User: The target is a DUF7574 domain-containing protein from Streptomyces.

Target sequence: MSYDTNVYYNPGATGLTTVGEVDTDGGYGFDMLVVWQRDEDGALFWATDSGCSCPSPFDACNSPDDLTAITNVREFSSAARGWFREQYSPSMDNRDALERLIRKVQRLAKKLEAAA

Starting minibinder: DFEEEKKYLVENLKDGYERLKEMIEVLKKIGASKEIIKIFEEGAKLALKYIEKYKKGEFTKEDLEKVKELMKELKGLRKLMPYVFEIVNKKNQ

Backbone model:
């Protein structure tokens, strides 16, 4: 595991900036959805990961190539909400955080489209 | 059941301790401040304390509740790592 190139811990080394995250695990592990934006061109990416205290979040992800590009915001929104429906006993705060993240992604995607 | 919960929690604490040691080495390598490193080192020290109590058969019901709280704090330290990298990267620019 390389923390120096891991997209979650050091996104800047991979040309990424974290847009936001939602972690629905109420215990000692993680069960999360994260969105990043590429510094170079503003392209958006996301991924989910889950684990106990042992594995690092996104330990196999060291570049944008290891993530899912957001090429259609409606498809992303649907997938993110689908992911949330599969979560074990999430809180209302988790739901609100997810909806805020979706709205932020929508705003960023609109900005990216306008700048083209 | 206390005995089952104790075993489960201490196994997770051992894993958290090993991850903390890895994080501390990374923080030293990238030049994080002594103050930041100390926060992670204090967490690791507390984790080891409870692991040793368990090995000696001295782990109490009171320790169980303290370890639950410690595990939440250790998760918080993991979530701080992106911000620590950001601070260090900005300092090195």
């Amino acid at each position: 595991m390389s923390y120096d190139t891991n997209v979650y811990y050091n996104p800047g080394a991979t040309g990424l900036t974290t847009v936001g995250e939602v972690d629905t695990d109420g215990g000692y592990g993680f069960d999360m959805l994260v969105v990043w934006q590429r510094d170079e061109d503003g392209a958006l990416f996301w991924a989910t990961d889950s684990g106990c205290s042992c594995p690092s979040p996104f330990d196999a992800c060291n570049s944008p190539d290891d993530l899912t590009a957001i090429t259609n915001v409606r498809e992303f929104s649907s997938a993110a909400r689908g992911w949330f429906r599969e979560q074990y006993s999430p809180s209302m705060d988790n739901r609100d955080a997810l909806e805020r993240l979706i709205r932020k992604v929508q705003r960023l995607a609109k900005k990216l489209e306008a700048a083209a | 059941d206390f005995e089952e919960e104790k075993k489960y929690l201490v196994e997770n604490l051992k894993d958290g301790y090993e991850r903390l040691k890895e994080m501390i080495e990374v923080l030293k390598k990238i030049g994080a401040s002594k103050e930041i490193i100390k926060i992670f080192e204090e967490g690791a020290k507390l984790a080891l304390k409870y692991i040793e109590k368990y090995k000696k058969g001295e782990f109490t019901k009171e320790d169980l509740e303290k370890v639950k709280e410690l595990m939440k704090e250790l998760k918080g330290l993991r979530k701080l790592m992106p911000y620590v990298f950001e601070i260090v990267n900005k300092k090195n620019q």

Reply: All structures and binding outcomes here are predicted from models of the two proteins together, and none is measured.

User: What happens with glutamate in place of the binder's Lys75, in helix 3?

Reply: It is predicted to weaken binding greatly. Lysine forms a salt bridge with the target's Asp23, hydrogen bonds to the backbone of Asp25, Gly27 and Gly29, and rests against Tyr28. With glutamate, no reliable complex emerges, probably because its negative charge repels Asp23 and cannot serve backbone oxygens.

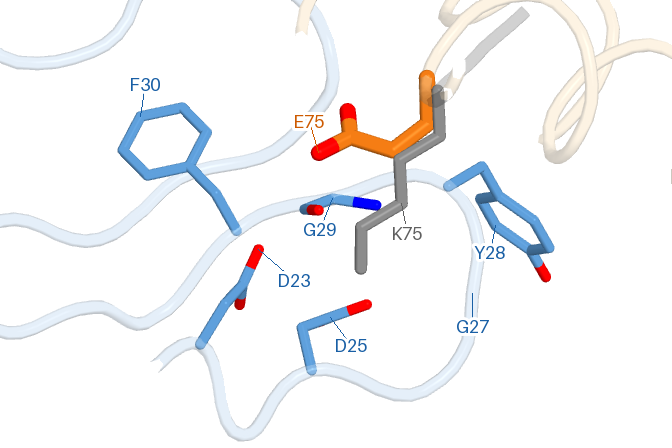
Glutamate (new, orange) in place of Lys75 (old, gray), with the target's Asp23, Asp25, Gly27, Tyr28 and Gly29 in blue. Only one of the repeated predictions is pictured each time, with dashes for its possible hydrogen bonds; a bond that most other predictions lack is treated as absent in the text.

User: And glutamate in place of Met81, farther along that helix?

Reply: This underperforms the baseline by a wide margin in silico. Methionine lies against the target's Tyr3 and Tyr9, whereas the variant's placement is uncertain. Burying a charge against those rings is likely costly.

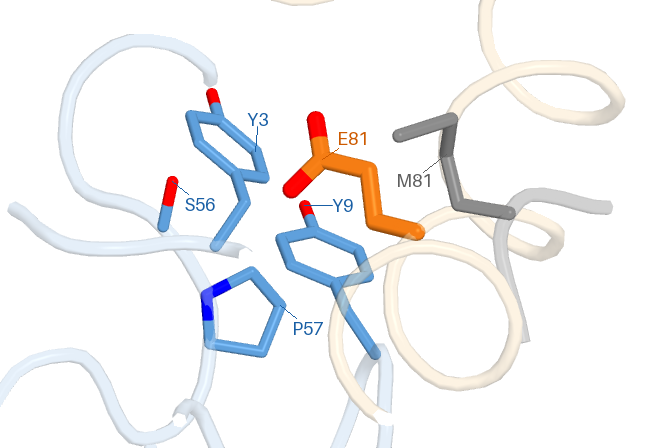
Glutamate in place of Met81, overlaid on the earlier design's pose, with target Tyr3 and Tyr9.

User: How about isoleucine in place of Arg19, in helix 1?

Reply: Predicted binding weakens. Arginine hydrogen bonds to the backbone of the target's Cys54 and lies along Cys54 and Pro55. Isoleucine only grazes Cys54, apparently lacking both the reach and the donor groups for this loop. A new contact between binder Met23 and target Tyr9 does not make up the difference.

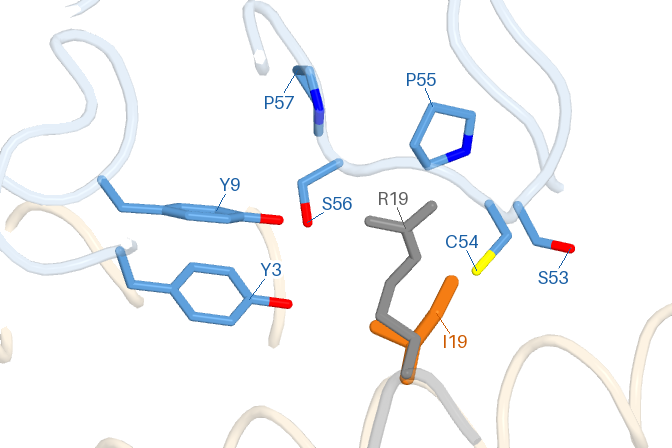
Isoleucine in place of Arg19, with target Cys54 and Pro55.

User: What about asparagine in place of Glu22, in the same helix?

Reply: The change underperforms in silico. Either residue just brushes the target's Tyr3, and elsewhere binder Lys79 stops packing against target Asp23. These contacts offer no clear explanation.

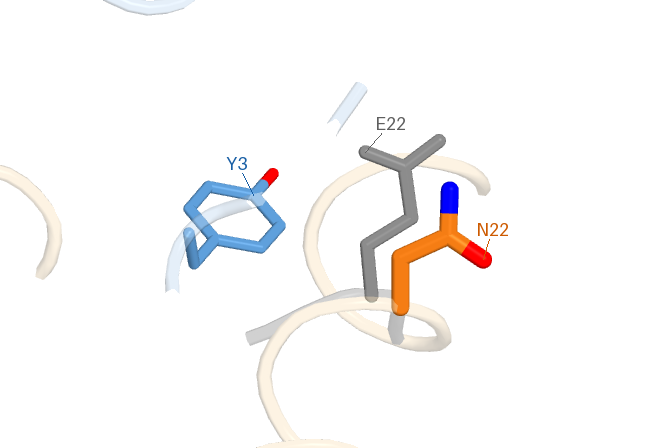
Asparagine in place of Glu22, with target Tyr3.

User: How does tryptophan in place of Met81 fare?

Reply: It is predicted to weaken binding sharply. Methionine's fit against the target's Tyr3 and Tyr9 gives way to a complex that cannot be modeled with confidence. The rigid double ring is probably too large, so being hydrophobic is not enough here.

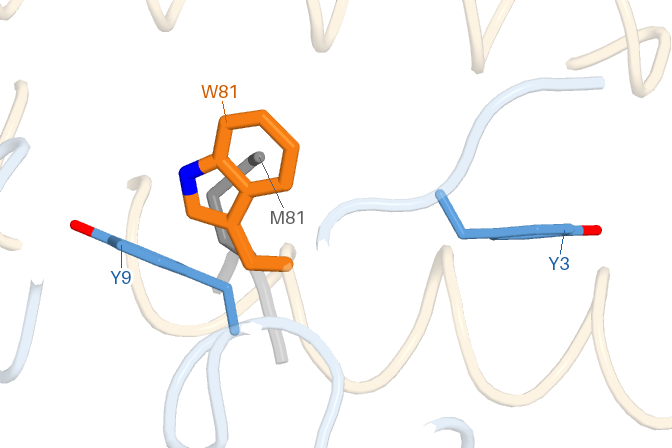
Tryptophan in place of Met81, with target Tyr3 and Tyr9.

User: And arginine in place of Lys29, in helix 1?

Reply: It outperforms the starting design in silico and becomes the baseline. Both residues form a salt bridge with the target's Asp4, and binder Phe85 now touches Asp4 too. Arginine's broad charged tip can pair well with a carboxylate, but with so little altered, that explanation is tentative.

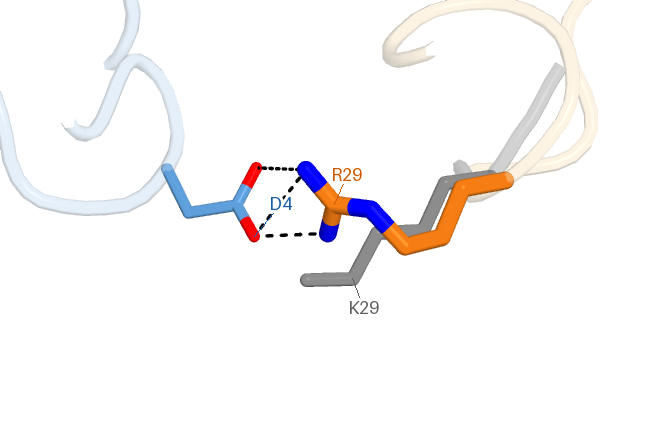
Arginine in place of Lys29, with target Asp4.

User: What does isoleucine in place of Arg78, in helix 3, do?

Reply: This is predicted to strengthen binding, and it joins Arg29 in the baseline. Arginine contacts the target's Tyr9, Phe30 and Pro57 and hydrogen bonds to the Gly29 backbone. Isoleucine keeps only Tyr9 and Pro57, but a compact hydrophobic group may suit those rings better than a long, charged one.

Nearby, binder Asn12, Met23 and Lys72 gain packing with target Ser53, Tyr9 and Gly27, respectively, while binder Asp15 eases off target Cys54.

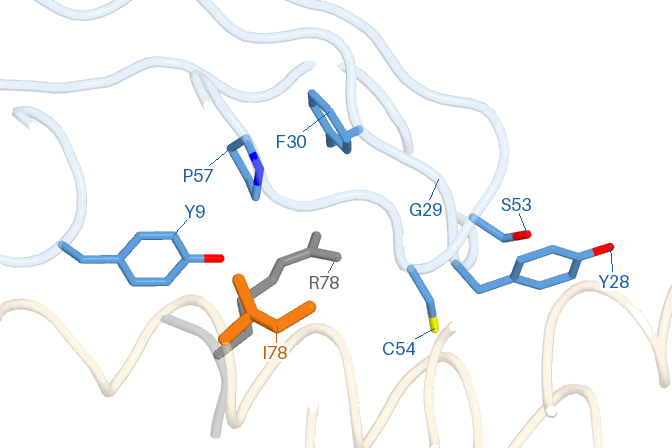
Isoleucine in place of Arg78, with target Tyr9, Gly29, Phe30 and Pro57.

User: What if tyrosine goes in place of Lys75?

Reply: In silico, it underperforms badly. Tyrosine still lies against the target's Tyr28 and Gly29 and finds a hydrogen bond to the Ser53 backbone. However, it gives up the Asp23 salt bridge and the bonds to Asp25, Gly27 and Gly29, and binder Lys79 loses its packing on Asp23. An aromatic ring seems a poor substitute for that charged network.

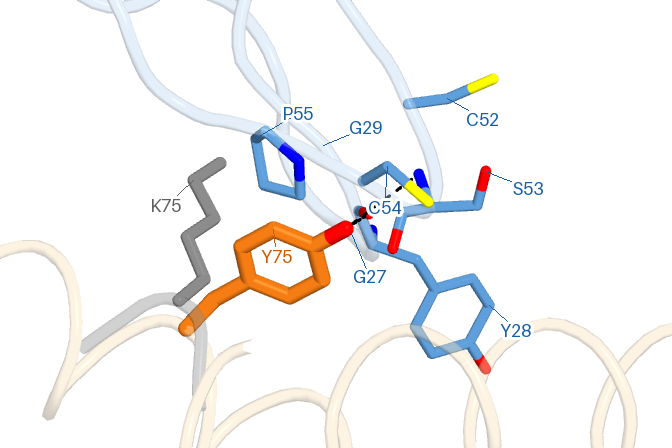
Tyrosine in place of Lys75, with target Gly27, Tyr28, Gly29 and Ser53.

User: And arginine in place of Pro82, in helix 3?

Reply: Binding is predicted to strengthen, so Arg82 enters the baseline alongside Arg29 and Ile78. Arginine preserves proline's contact with the target's Tyr8 and Tyr9, then adds hydrogen bonds to Tyr8's side chain and backbone and a salt bridge with Glu21. Its long stem and charged tip seem well matched to rings beside an acid, and removing proline may also steady the helix.

Binder Lys79 lets go of target Glu21 and Asp23. Meanwhile, binder Arg19 pairs with target Asp59, and binder Ile78 and Met81 settle against target Tyr8 and Tyr3, respectively.

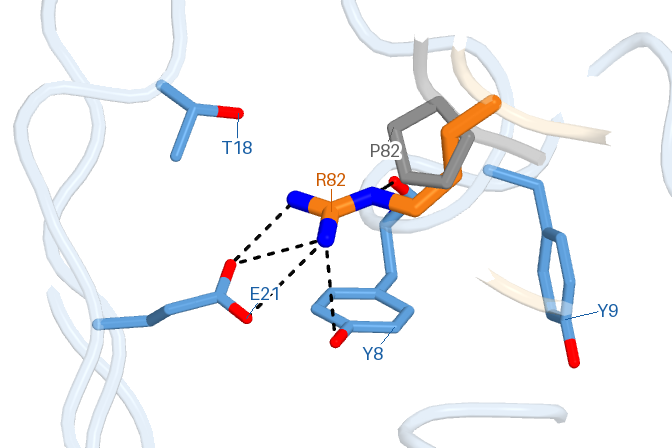
Arginine in place of Pro82, with target Tyr8, Tyr9 and Glu21.

User: How does phenylalanine in place of Leu9, in helix 1, compare?

Reply: It performs about the same in silico, so leucine stays. Both meet the target's Tyr28. Binder Asn12 trades its hydrogen bond with target Ser53 for contact with Cys54, binder Lys75 loses its bond to target Gly27, and binder Ile78 leaves target Tyr8. The ring appears tolerated without adding anything overall.

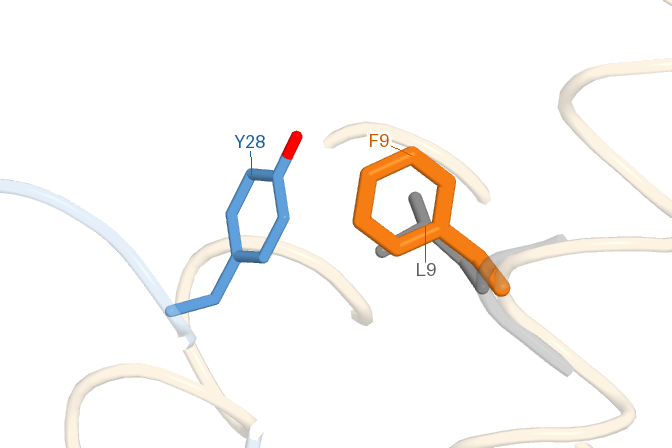
Phenylalanine in place of Leu9, with target Tyr28.

User: What about alanine in place of Gly16, in that helix?

Reply: Predicted binding hardly moves, and glycine is retained. Either residue only skims the target's Cys54 and Pro55, so the added methyl seems to find little to grip. Binder Asn12 loses its bond to target Ser53, and binder Lys68 its contact with target Tyr28, at no evident cost.

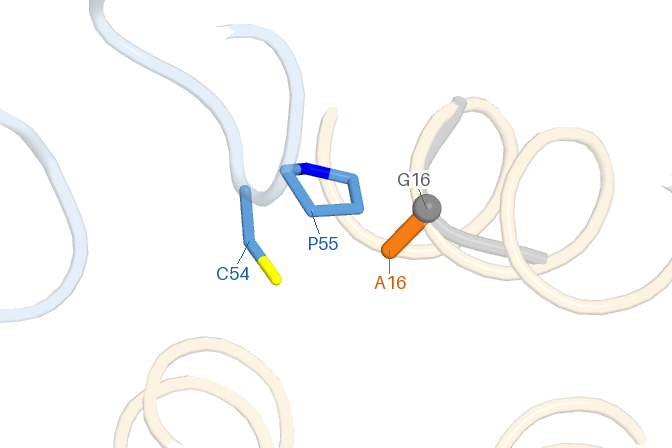
Alanine in place of Gly16, with target Cys54 and Pro55.

User: And glutamate in place of Lys7, near the start of helix 1?

Reply: This step ties with the baseline in silico and is not adopted. Neither side chain makes lasting contact with the target, which probably explains why reversing the charge matters so little.

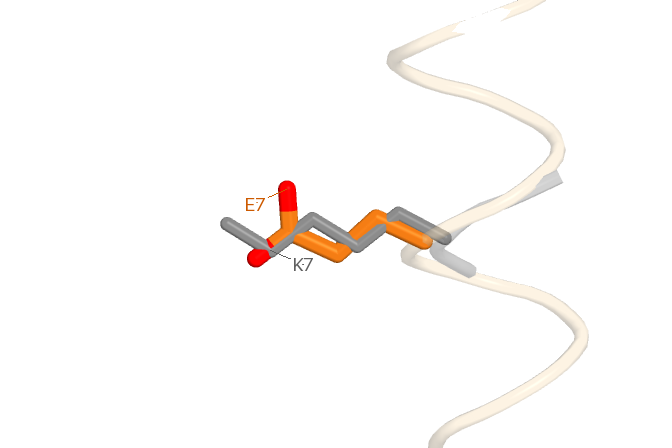
Glutamate in place of Lys7, with no target residue near enough to show.

User: What happens with leucine in place of Met81?

Reply: Predicted binding is essentially unchanged, so methionine remains. Leucine also nestles against the target's Tyr3 and Tyr9, although binder Ile78 loses touch with target Tyr8. Taken with glutamate and tryptophan, this suggests the site wants a medium-sized hydrophobic residue.

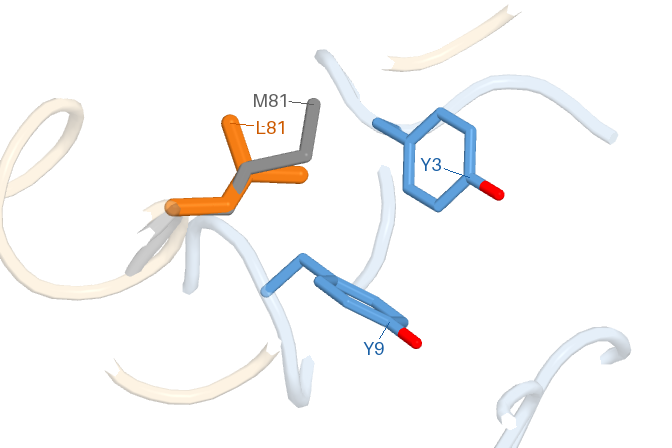
Leucine in place of Met81, with target Tyr3 and Tyr9.

User: What if lysine goes back in place of Arg29?

Reply: The two come out about level in silico, and arginine stays. Each makes the salt bridge with the target's Asp4. Arginine's earlier advantage does not reappear now that Ile78 and Arg82 are present, so it may depend on context or be less firm than it looked.

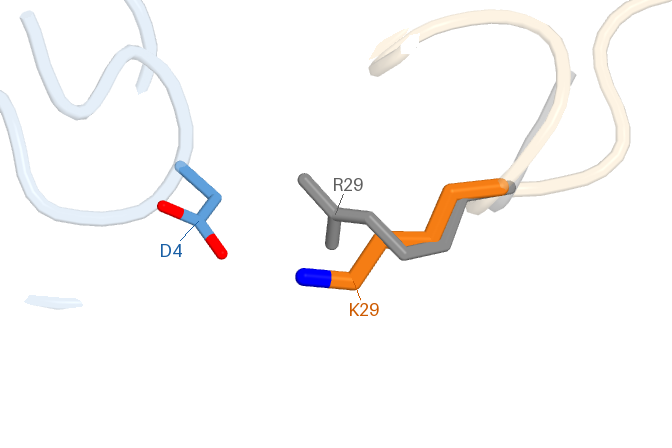
Lysine in place of Arg29, with target Asp4.

User: And lysine in place of Arg82?

Reply: That is predicted to weaken binding. Lysine keeps the packing with the target's Tyr8 and Tyr9 but, like proline, lacks the Tyr8 hydrogen bonds and the Glu21 salt bridge. Arginine's longer reach and forked tip probably matter beyond charge alone. Binder Asn12 and Lys75 also lose their bonds to target Ser53 and Gly27, though phenylalanine at position 9 tolerates the same losses.

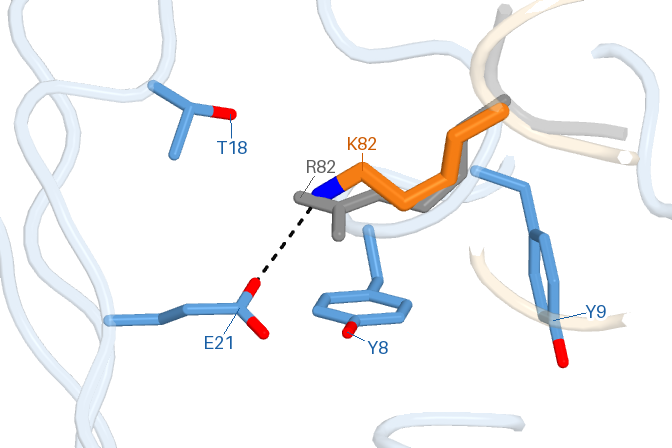
Lysine in place of Arg82, with target Tyr8, Tyr9 and Glu21.

User: How about arginine in place of Lys75?

Reply: It underperforms in silico, though less severely than glutamate or tyrosine. Arginine retains the salt bridge with the target's Asp23, the packing on Tyr28 and Gly29, and the Gly29 backbone bond, but misses the backbone of Asp25 and Gly27. Lysine's compact tip seems to fit this loop better.

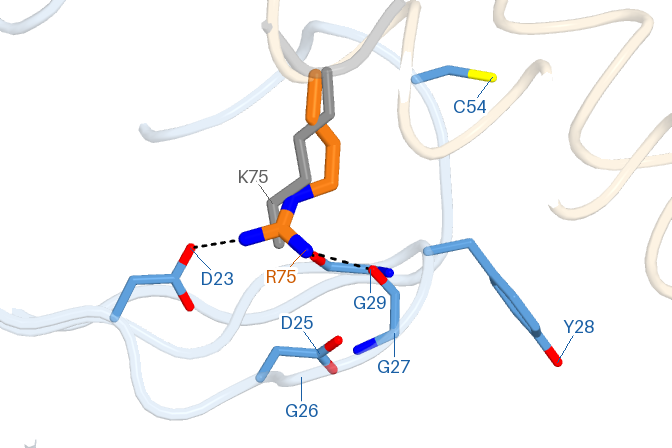
Arginine in place of Lys75, with target Asp23, Asp25, Gly27, Tyr28 and Gly29.

User: What does asparagine in place of Asp15, in helix 1, do?

Reply: It makes no appreciable difference to predicted binding, and aspartate is kept. Both sit at the fringe of the target's Cys54, where the charge appears unimportant. Binder Asn12 and Lys75 again lose their bonds to target Ser53 and Gly27, suggesting that these particular bonds are dispensable.

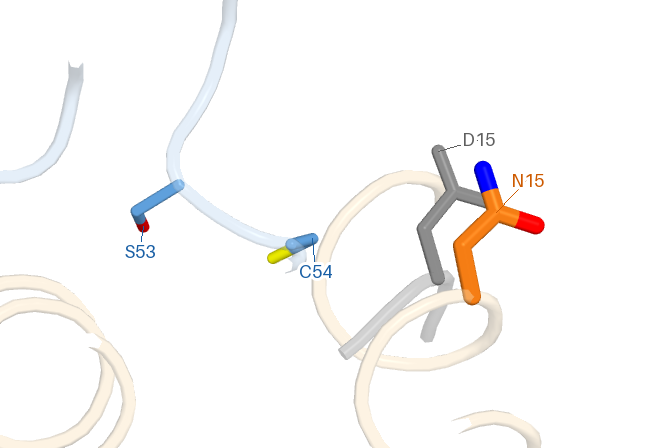
Asparagine in place of Asp15, with target Ser53 and Cys54.

User: And phenylalanine in place of Lys72, in helix 3?

Reply: It matches the baseline in silico, which leaves lysine in position. In this baseline, lysine leans on the target's Tyr28, while phenylalanine leans on Gly27. One surface contact seems simply to replace another.

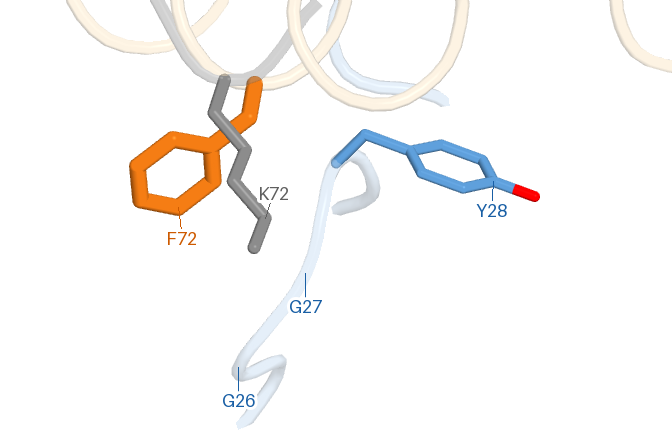
Phenylalanine in place of Lys72, with target Gly27 and Tyr28.

User: What about isoleucine in place of Leu9?

Reply: Predicted binding stays about where it is, and so does the baseline. Isoleucine contacts the target's Tyr28 as leucine and phenylalanine do, suggesting that this spot accepts several hydrophobic shapes.

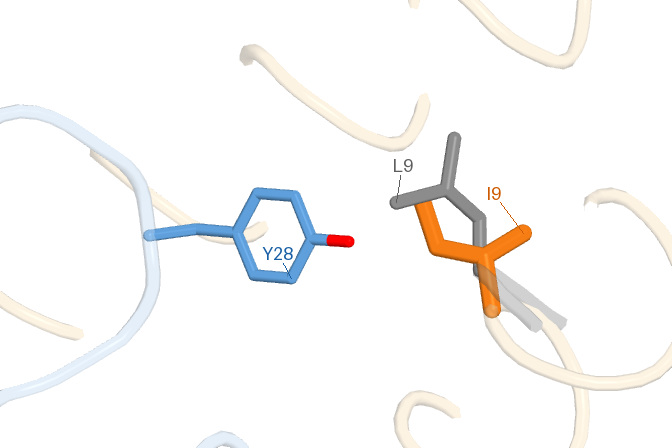
Isoleucine in place of Leu9, with target Tyr28.

User: Which design is best overall?

Reply: The one with arginine in place of Lys29, isoleucine in place of Arg78 and arginine in place of Pro82. It far outperforms the starting design in silico, and its interface is modeled with confidence.

Final sequence: DFEEEKKYLVENLKDGYERLKEMIEVLKRIGASKEIIKIFEEGAKLALKYIEKYKKGEFTKEDLEKVKELMKELKGLIKLMRYVFEIVNKKNQ

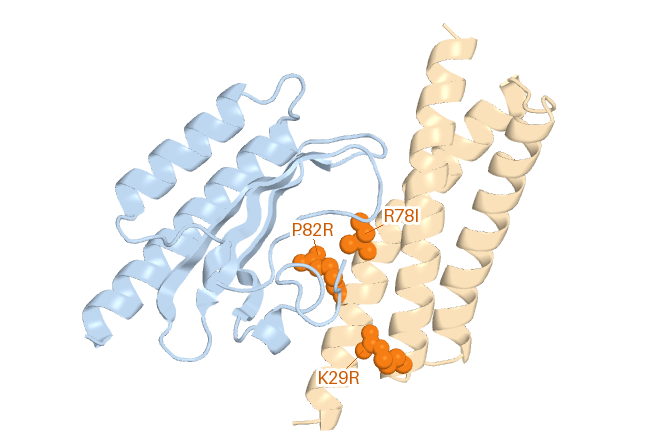
The whole final complex, with the target in pale blue, the binder in pale orange and the changed side chains as orange spheres.

User: So what does this target want from a binder?

Reply: The predictions favor hydrophobic packing against its tyrosine-rich loops, flanked by positive side chains that fit particular acidic sites. On binder helix 3, that means lysine at 75 for the target's Asp23 and the backbone from Asp25 to Gly29, and arginine at 82 for Tyr8 and Glu21. Between them, they favor isoleucine at 78 against Tyr9 and Pro57, and methionine or leucine at 81 against Tyr3 and Tyr9.

On helix 1, they favor arginine over isoleucine at 19, which ends up paired with the target's Asp59, and glutamate over asparagine at 22, for unclear reasons. Either arginine or lysine at 29 serves Asp4, and several hydrophobic residues at 9 suit Tyr28. Positions 7, 15, 16 and 72 tolerate the changes tried. Binder Met23, Val26, Met71, Phe85 and Asn89 also contact the target, but their importance is untested.

The predictions argue against an acid or an aromatic ring at 75, and against an acid or a very bulky residue at 81. They also discourage treating lysine and arginine as interchangeable at 75 and 82, where shape appears to matter along with charge.